# Reading an antibody interface with a DUF3127 protein

The target is a DUF3127 domain-containing protein, possibly a single domain of it: MSLEMKGKLVKVLDLQSGTSKAGKQWVKQSFVIDTGGQYNSELCFNLFGQDKVDLLRDVTIGDEVTVLFNLSSREYKGNYYTSADAWKFKQSKEEKLDSFDNAFGDESPF

The starting binder is an antibody Fv: VH: EVQLQQSGAELVKPGASVKLSCTASGFTITDYSMHWVKQRPEQGLEWIGRINPEEGTIRYDPKFQGKATITADTSSNSAYLQVSSLTSEDTAVYYCARSRRLSGTMDYWGQGTSVTVSS VL: DIQMTQTTSSLSASLGDRVTISCRASQDISKVLNWYQQKPDGTVKLLIYYTDLLQSGVPSRFSGSGSGTDYSLTISNLEQEDVATYFCQQTLKFPLTFGGGTKLEIK

Co-folded model of the target and the binder:
């Protein structure tokens, strides 16, 4: 089952890194989108691993994106904490450009 | 073993164009992105742009838009840089390098190609 | 554009020394920063990526640190083969940009 959320990229958090017991390097980077809701409209997503973190390099703060993600929860002292782990972006800008080119032919105002 | 073999040194006249090549071995360029970097002795390293050969997408530093043209030929496993309307400012060593497709981290570099623009 | 500044253009040190090379970004780059080594013959290699991760095959005497706008490369136990020019690079935002380089010499 694919989960999606649309919003505007508003923040990129510090990249985190380390070395596992097996000597394998790992990376994580989180980002925040604003979904445009009236209250508590920001969602924070995590990217684990180089392949996932790389996805963020091609996206700019201010871009409208659709984030594909998975949810999981962990219990701690009787409370459940949910994580949203992103694995793909769809950029509305690229989708709009394709549709716009078809609508206006070869004389685009962009 | 990963290698990026660049074409040989060029001596060219102002106003002309030059096309530099970068041939990959030990990997397939469609699995990566290919970058070009300019180095003048007094200016350090300048990123020109990159091509993602699988998608055919190209990004340029705006300074090089219209000046540089990056292409790739997947059948020869090669990337190319063309620099047009040459001036003395274009005298430099030009490097190719690879990265993961969306990353800008260049883990392997070619040996560089010296271009000298002289009248 | 994000400008990367290495204010020290050249540096001399003795064999076995610990040296630190600084790099400053014009804005927060969220630790998305690399270090490259260029040998005198022009050969360029990636040393450190994402601020502090060591590239495969790079000696452990190289290390990186930093956050926000301020980053550094440290070389411990300096060896003759470390004579090179060192460049920082941000890859958070296009266009990709490099520092001006710091040339390291052994005295």
């Amino acid at each position: 089952m694919s989960l999606e959320m649309k919003g505007k990229l508003v923040k990129v958090l510090d990249l985190q890194s380390g070395t596992s017991k097996a000597g394998k390097q790992w990376v994580k980077q989180s980002f925040v989108i604003d979904t445009g809701g009236q209250y508590n409209s920001e969602l924070c997503f995590n990217l684990f691993g180089q392949d996932k973190v790389d996805l963020l390099r091609d996206v700019t703060i201010g871009d409208e994106v659709t984030v594909l993600f998975n949810l999981s929860s962990r219990e701690y002292k009787g409370n459940y904490y949910t994580s949203a782990d992103a694995w793909k972006f769809k950029q509305s800008k690229e989708e709009k450009l394709d549709s716009f080119d078809n609508a206006f032919g070869d004389e685009s105002p962009f | 073993e990963v290698q990026l073999q660049q074409s040989g040194a060029e001596l060219v006249k102002p106003g002309a164009s030059v096309k530099l090549s970068c041939t990959a071995s030990g990997f397939t360029i469609t699995d990566y992105s290919m970058h070009w970097v300019k180095q003048r002795p007094e200016q350090g390293l300048e990123w020109i742009g990159r091509i993602n050969p699988e998608e055919g997408t190209i990004r340029y530093d705006p300074k090089f838009q219209g000046k540089a043209t990056i292409t790739a030929d997947t059948s020869s496993n090669s990337a190319y840089l063309q620099v047009s309307s040459l001036t003395s400012e274009d005298t430099a060593v030009y490097y190719c390098a690879r990265s993961r497709r969306l990353s800008g981290t260049m883990d392997y570099w070619g040996q560089g190609t010296s271009v000298t623009v002289s009248s | 554009d994000i400008q990367m500044t290495q204010t020290t253009s050249s540096l001399s040190a003795s064999l076995g020394d610990r040296v630190t090379i600084s790099c400053r970004a014009s804005q927060d780059i969220s630790k998305v920063l690399n270090w490259y080594q260029q040998k005198p013959d022009g050969t360029v290699k990636l040393l450190i990526y994402y601020t502090d991760l060591l590239q495969s095959g790079v000696p452990s005497r190289f290390s990186g640190s930093g956050s926000g706008t301020d980053y550094s490369l440290t070389i411990s136990n300096l060896e003759q083969e470390d004579v090179a020019t060192y460049f920082c690079q941000q890859t958070l935002k296009f266009p990709l940009t490099f520092g001006g380089g710091t040339k390291l010499e052994i005295k």

The site on the target spans strand residues V12, S17, G18, Q25, W26, V27 and Q29, loop residues L13, D14, L15 and D58, and helical residues Q50, D54, L55 and R57. Binder residues are marked VH or VL, with sequential numbering along each chain rather than an antibody scheme.

Every structure and binding effect here comes from a computational model, not from measurement. Each round is compared with the reference, the best design so far.

## The VL loops

Round 1 makes the change VL K93Q in CDR-L3, where the lysine has no lasting contact with the target. The calculation disfavors it. The Fv adopts another pose, with the glutamine against target I61. The lysine's contacts do not explain this, though its charge may matter indirectly.

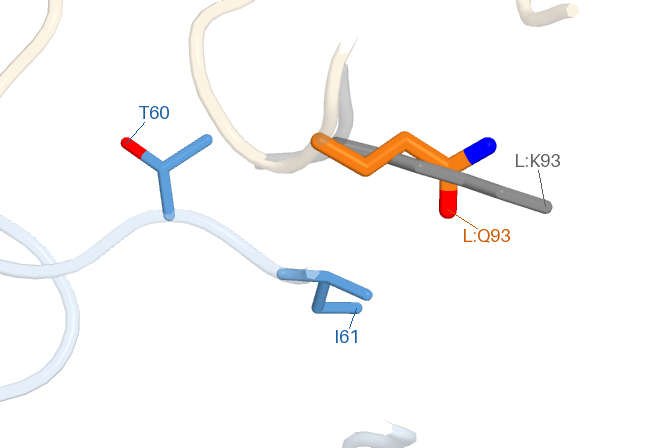
VL K93Q near target T60 and I61, with the old binder overlaid on the new pose; in the close-ups the old side chain is gray, the new one orange and target residues blue. Throughout, dashed lines are the polar contacts of just the one model drawn; only those that persist from model to model count as bonds in the text.

Round 2 tries VL S30A in CDR-L1. The serine hydrogen-bonds to the backbone of target V12 and makes a backbone-to-backbone hydrogen bond with target L15. The change is predicted to weaken binding. The pose shifts, and the alanine's backbone bonds to target K8 instead. Alanine probably offers too little surface to make up for the lost hydroxyl.

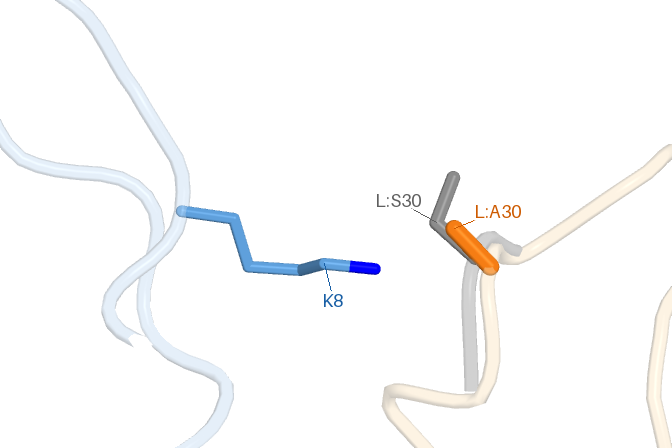
VL S30A and target K8, with the old binder overlaid on the new pose.

## CDR-H3 and CDR-L3

Round 3 introduces VH T105I at a CDR-H3 position that makes no consistent target contact. It is predicted to strengthen binding and becomes the reference. The isoleucine makes no consistent contact either, so the interface offers no explanation. It might support the loop's shape from within.

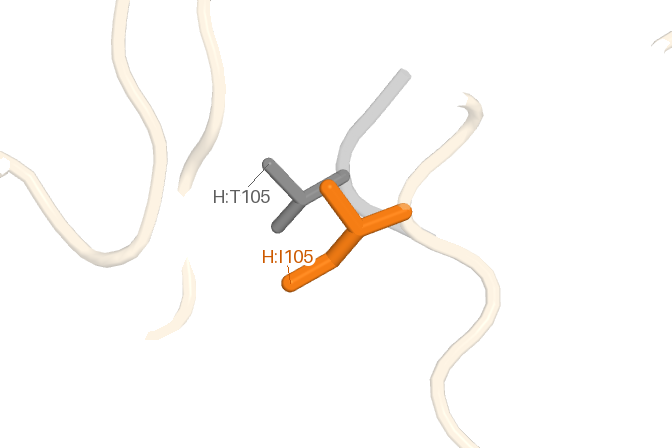
VH T105I, with no target residue close enough to draw.

Round 4 tests VL L92N, replacing a CDR-L3 leucine that only grazes target V12 and R57. This is predicted to diminish binding. Asparagine grazes the same residues, so the cost may lie in putting a polar amide where a nonpolar side chain fits.

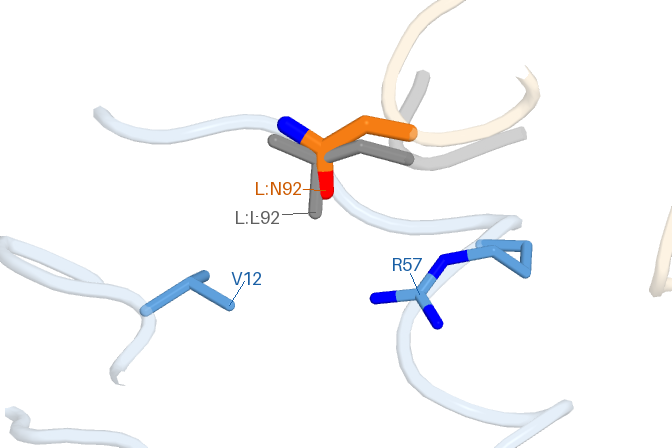
VL L92N beside target V12 and R57.

## CDR-L1 and the target's V12–L15 stretch

Round 5 combines VL S30Y + VL V32Y. The serine hydrogen-bonds to target V12 and L15, while the valine rests against target R57. The pair is strongly disfavored by the calculation, which finds no reliable arrangement for the complex. The rings may crowd this close-fitting loop, but their separate effects are unknown.

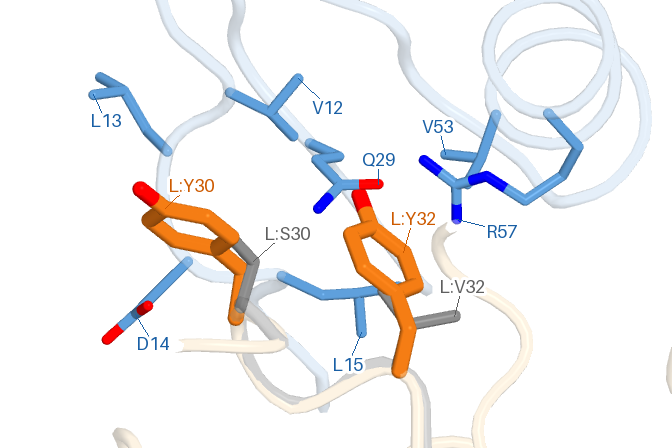
VL S30Y + VL V32Y overlaid on the earlier pose, with target V12, L13, D14, L15, Q29, V53 and R57.

Round 6 makes VL S30V, replacing the same serine that bonds to target V12 and L15. The change is predicted to stabilize the complex and is carried forward. Valine keeps the backbone bond with target L15 and nestles against target V12, L13 and D14, while VL K31 gains contact with target L15. The hydroxyl thus seems dispensable if a compact, branched side chain supplies packing that alanine cannot.

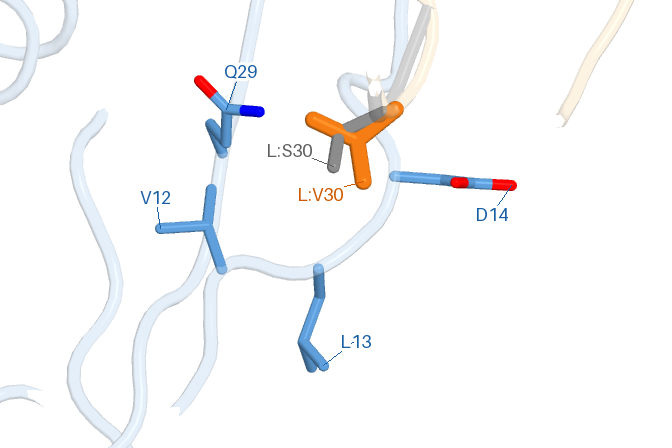
VL S30V among target V12, L13, D14 and Q29.

## Around target Q25, R57 and D58

Round 7 pairs VL Y49I + VL F94P. The framework tyrosine hydrogen-bonds to target Q25, and the CDR-L3 phenylalanine brushes target R57 and D58. Together the changes are predicted to boost binding, and both enter the reference.

The isoleucine loses the hydrogen bond and lightly touches target Q50, the proline brushes the same residues as before, and VL K31 loses its contact with target L15. These contacts do not account for the gain. Proline may stiffen its loop, but neither change can be credited alone.

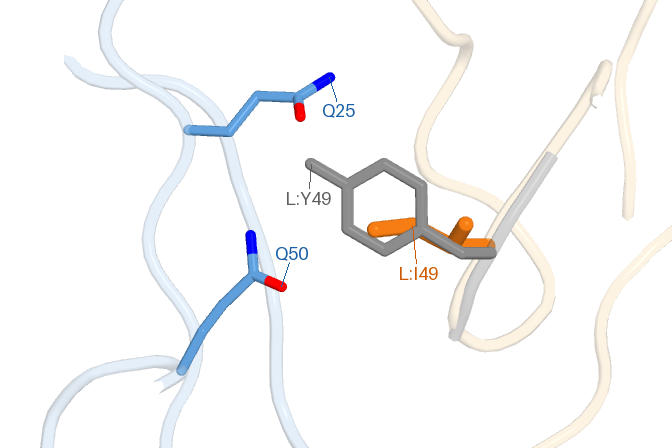
VL Y49I with target Q25 and Q50.

Round 8 tests VH R50F + VL L92N. The CDR-H2 arginine forms a salt bridge with target D58, and the leucine skims target R57. The combination is predicted to destabilize the complex. Phenylalanine finds no stable contact, although the asparagine makes a backbone hydrogen bond to target R57 and VH R100 gains a salt bridge with target D51. Losing the D58 bridge may hurt, but VL L92N was already disfavored in round 4, so the cost of VH R50F is unclear.

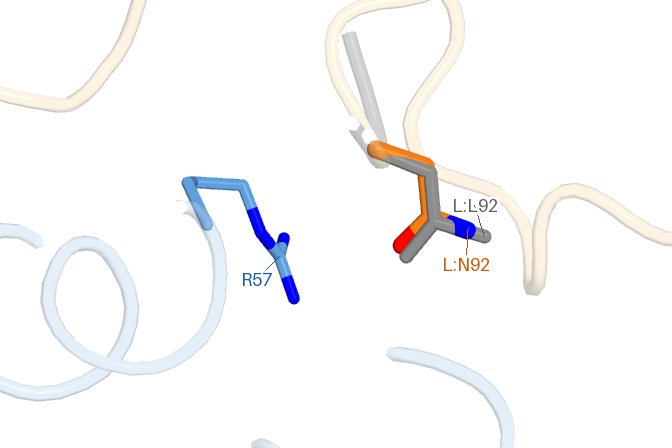
VL L92N beside target R57.

Round 9 places VL L92W at the same lightly contacting leucine. The change is predicted to weaken binding greatly. Tryptophan lies against target V12 and L56, and new polar contacts link VH R100 to target D51, VL Y50 to target D54 and VL T91 to target R57. However, VL V30 loses its packing with target V12 and D14. The large ring probably displaces CDR-L1, a reminder that added contacts need not improve a design.

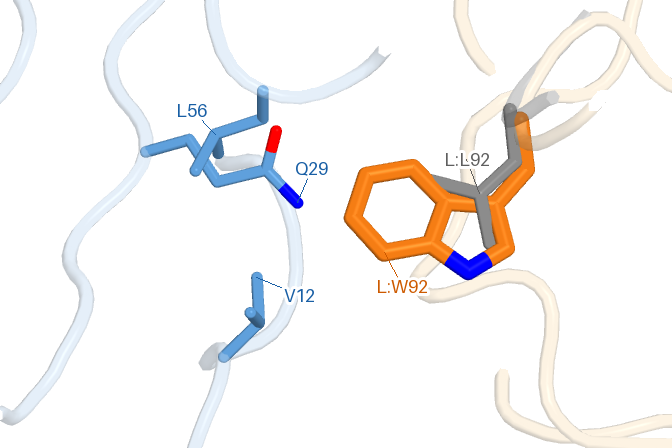
VL L92W with target V12, Q29 and L56, the old binder overlaid on the new pose.

Round 10 tries VL L92D, putting an acid in place of the leucine near target R57. The calculation disfavors it heavily. The Fv takes a different pose, in which the aspartate pairs with target K8 rather than R57. Taken with asparagine and tryptophan, this suggests that the position suits a medium-sized nonpolar side chain.

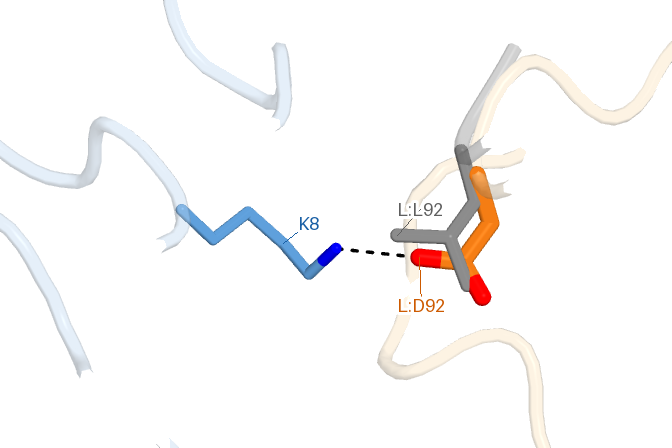
VL L92D and target K8, with the old binder overlaid on the new pose.

Round 11 makes VL V32W, where the valine now sits against target L15 and R57. This is predicted to diminish binding sharply, and no dependable pose emerges. The space probably cannot hold a large ring, which also fits round 5.

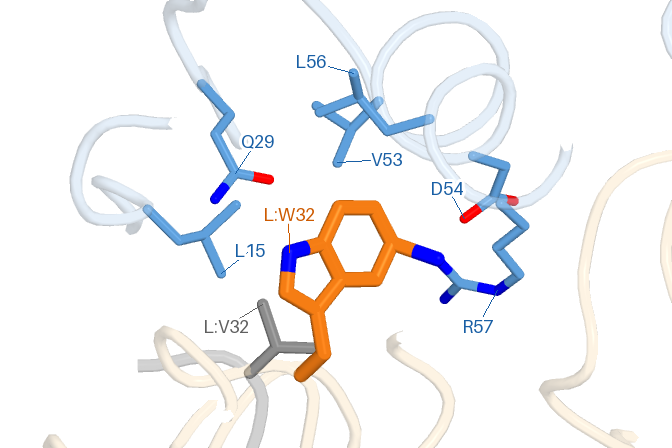
VL V32W with target L15, Q29, V53, D54, L56 and R57.

## VH along the target helix

Round 12 introduces VH S103Q in CDR-H3, where serine makes glancing contact with target D54 and R57. The change is predicted to destabilize the complex severely. Glutamine only brushes target D54 and D58, while VH R100 loses its hydrogen bond and packing with target Q50. The longer side chain may push the loop out of position.

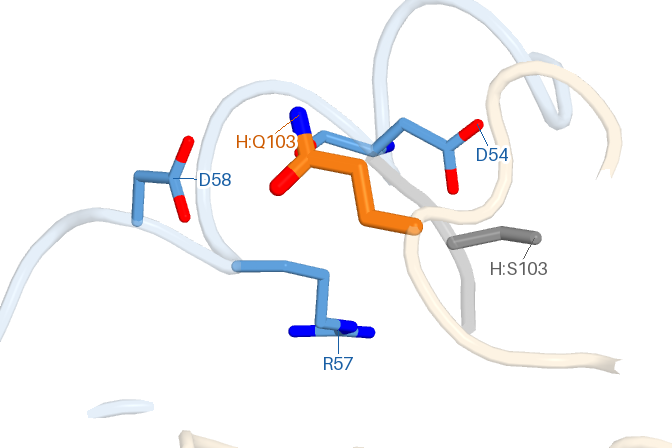
VH S103Q near target D54, R57 and D58.

Round 13 tests VH R59V, replacing another CDR-H2 arginine that forms a salt bridge with target D58. Predicted binding is essentially unchanged, and the reference stays. Valine makes no persistent contact, but VH L102 now leans on target D58. That contact may compensate, or the bridge may contribute little when VH R50 also serves the same aspartate.

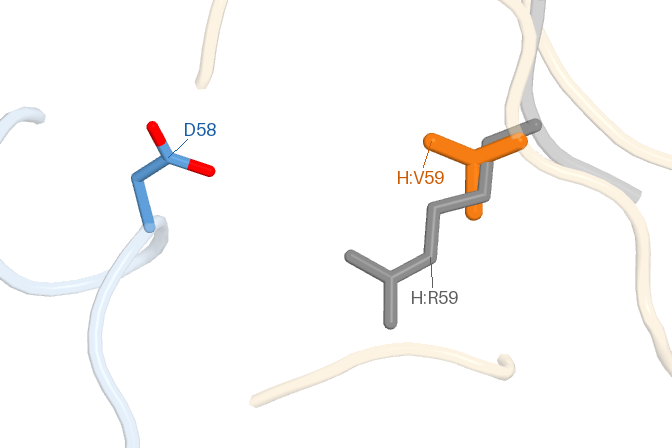
VH R59V and target D58.

## VL near target Q50 and R57

Round 14 combines VL I49M + VL L92D, whose current residues lightly touch target Q50 and R57, respectively. The pair is predicted to weaken binding drastically, and the model settles on no trustworthy pose. VL L92D alone was strongly disfavored, so it could explain the result without any harm from methionine.

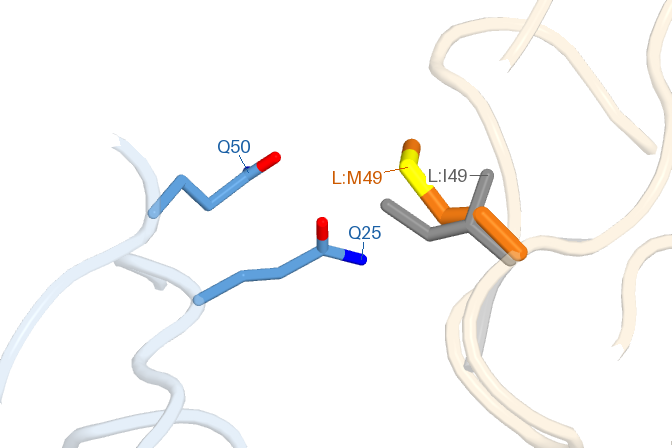
VL I49M overlaid on the earlier pose, with target Q25 and Q50.

Round 15 makes VL Y50N in CDR-L2, where the tyrosine lies against target L15, V27 and Q50. The calculation strongly disfavors the change. The pose alters, leaving asparagine against target G62. A small amide probably cannot replace the broad ring that spans the target's strand, loop and helix.

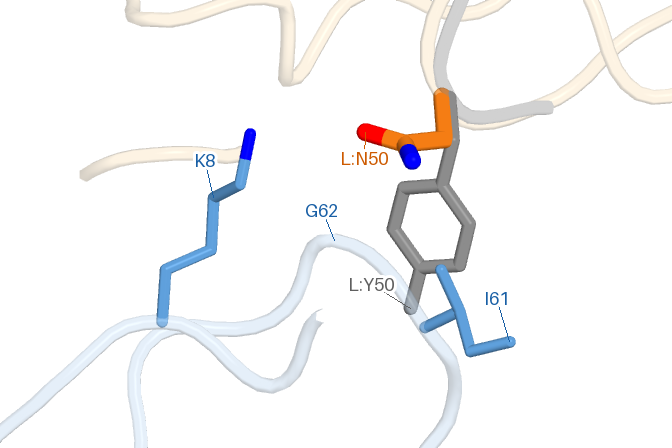
VL Y50N with target K8, I61 and G62, the old binder overlaid on the new pose.

## What this target wants

The best design is the reference from round 7, carrying VH T105I + VL S30V + VL Y49I + VL F94P: VH: EVQLQQSGAELVKPGASVKLSCTASGFTITDYSMHWVKQRPEQGLEWIGRINPEEGTIRYDPKFQGKATITADTSSNSAYLQVSSLTSEDTAVYYCARSRRLSGIMDYWGQGTSVTVSS VL: DIQMTQTTSSLSASLGDRVTISCRASQDIVKVLNWYQQKPDGTVKLLIIYTDLLQSGVPSRFSGSGSGTDYSLTISNLEQEDVATYFCQQTLKPPLTFGGGTKLEIK

Its interface is modelled with confidence, and it is predicted to bind far more strongly than the starting Fv.

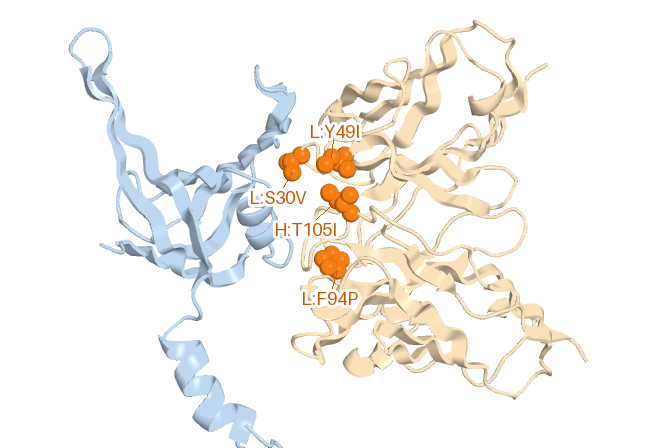
The final complex, with the target pale blue, the binder pale orange and side chains that differ from the start as orange spheres.

The predictions favor closely fitted packing around target V12–L15 and R57: compact valines at VL 30 and 32, leucine at VL 92 and the tyrosine ring at VL 50. They also favor isoleucine at VH 105 and the combination of VL I49 and VL P94, for reasons the contacts leave open.

Along the target helix, VH R100 engages Q50 and D54, and VH L102 covers D54 and L55. VL D52, L53 and L54 meet target S17, G18 and Q25. None of these binder residues is varied here, so their importance is inferred from the modelled structure. Opposite target D58, keeping VH R50 is the cautious choice, while VH R59 appears replaceable.

The calculation argues against large rings at VL 32 or 92, polar or acidic replacements at VL 92, alanine at VL 30, asparagine at VL 50, and glutamine at VL 93 or VH 103. Even a residue with little direct contact can affect how the rest of the interface is predicted to fit.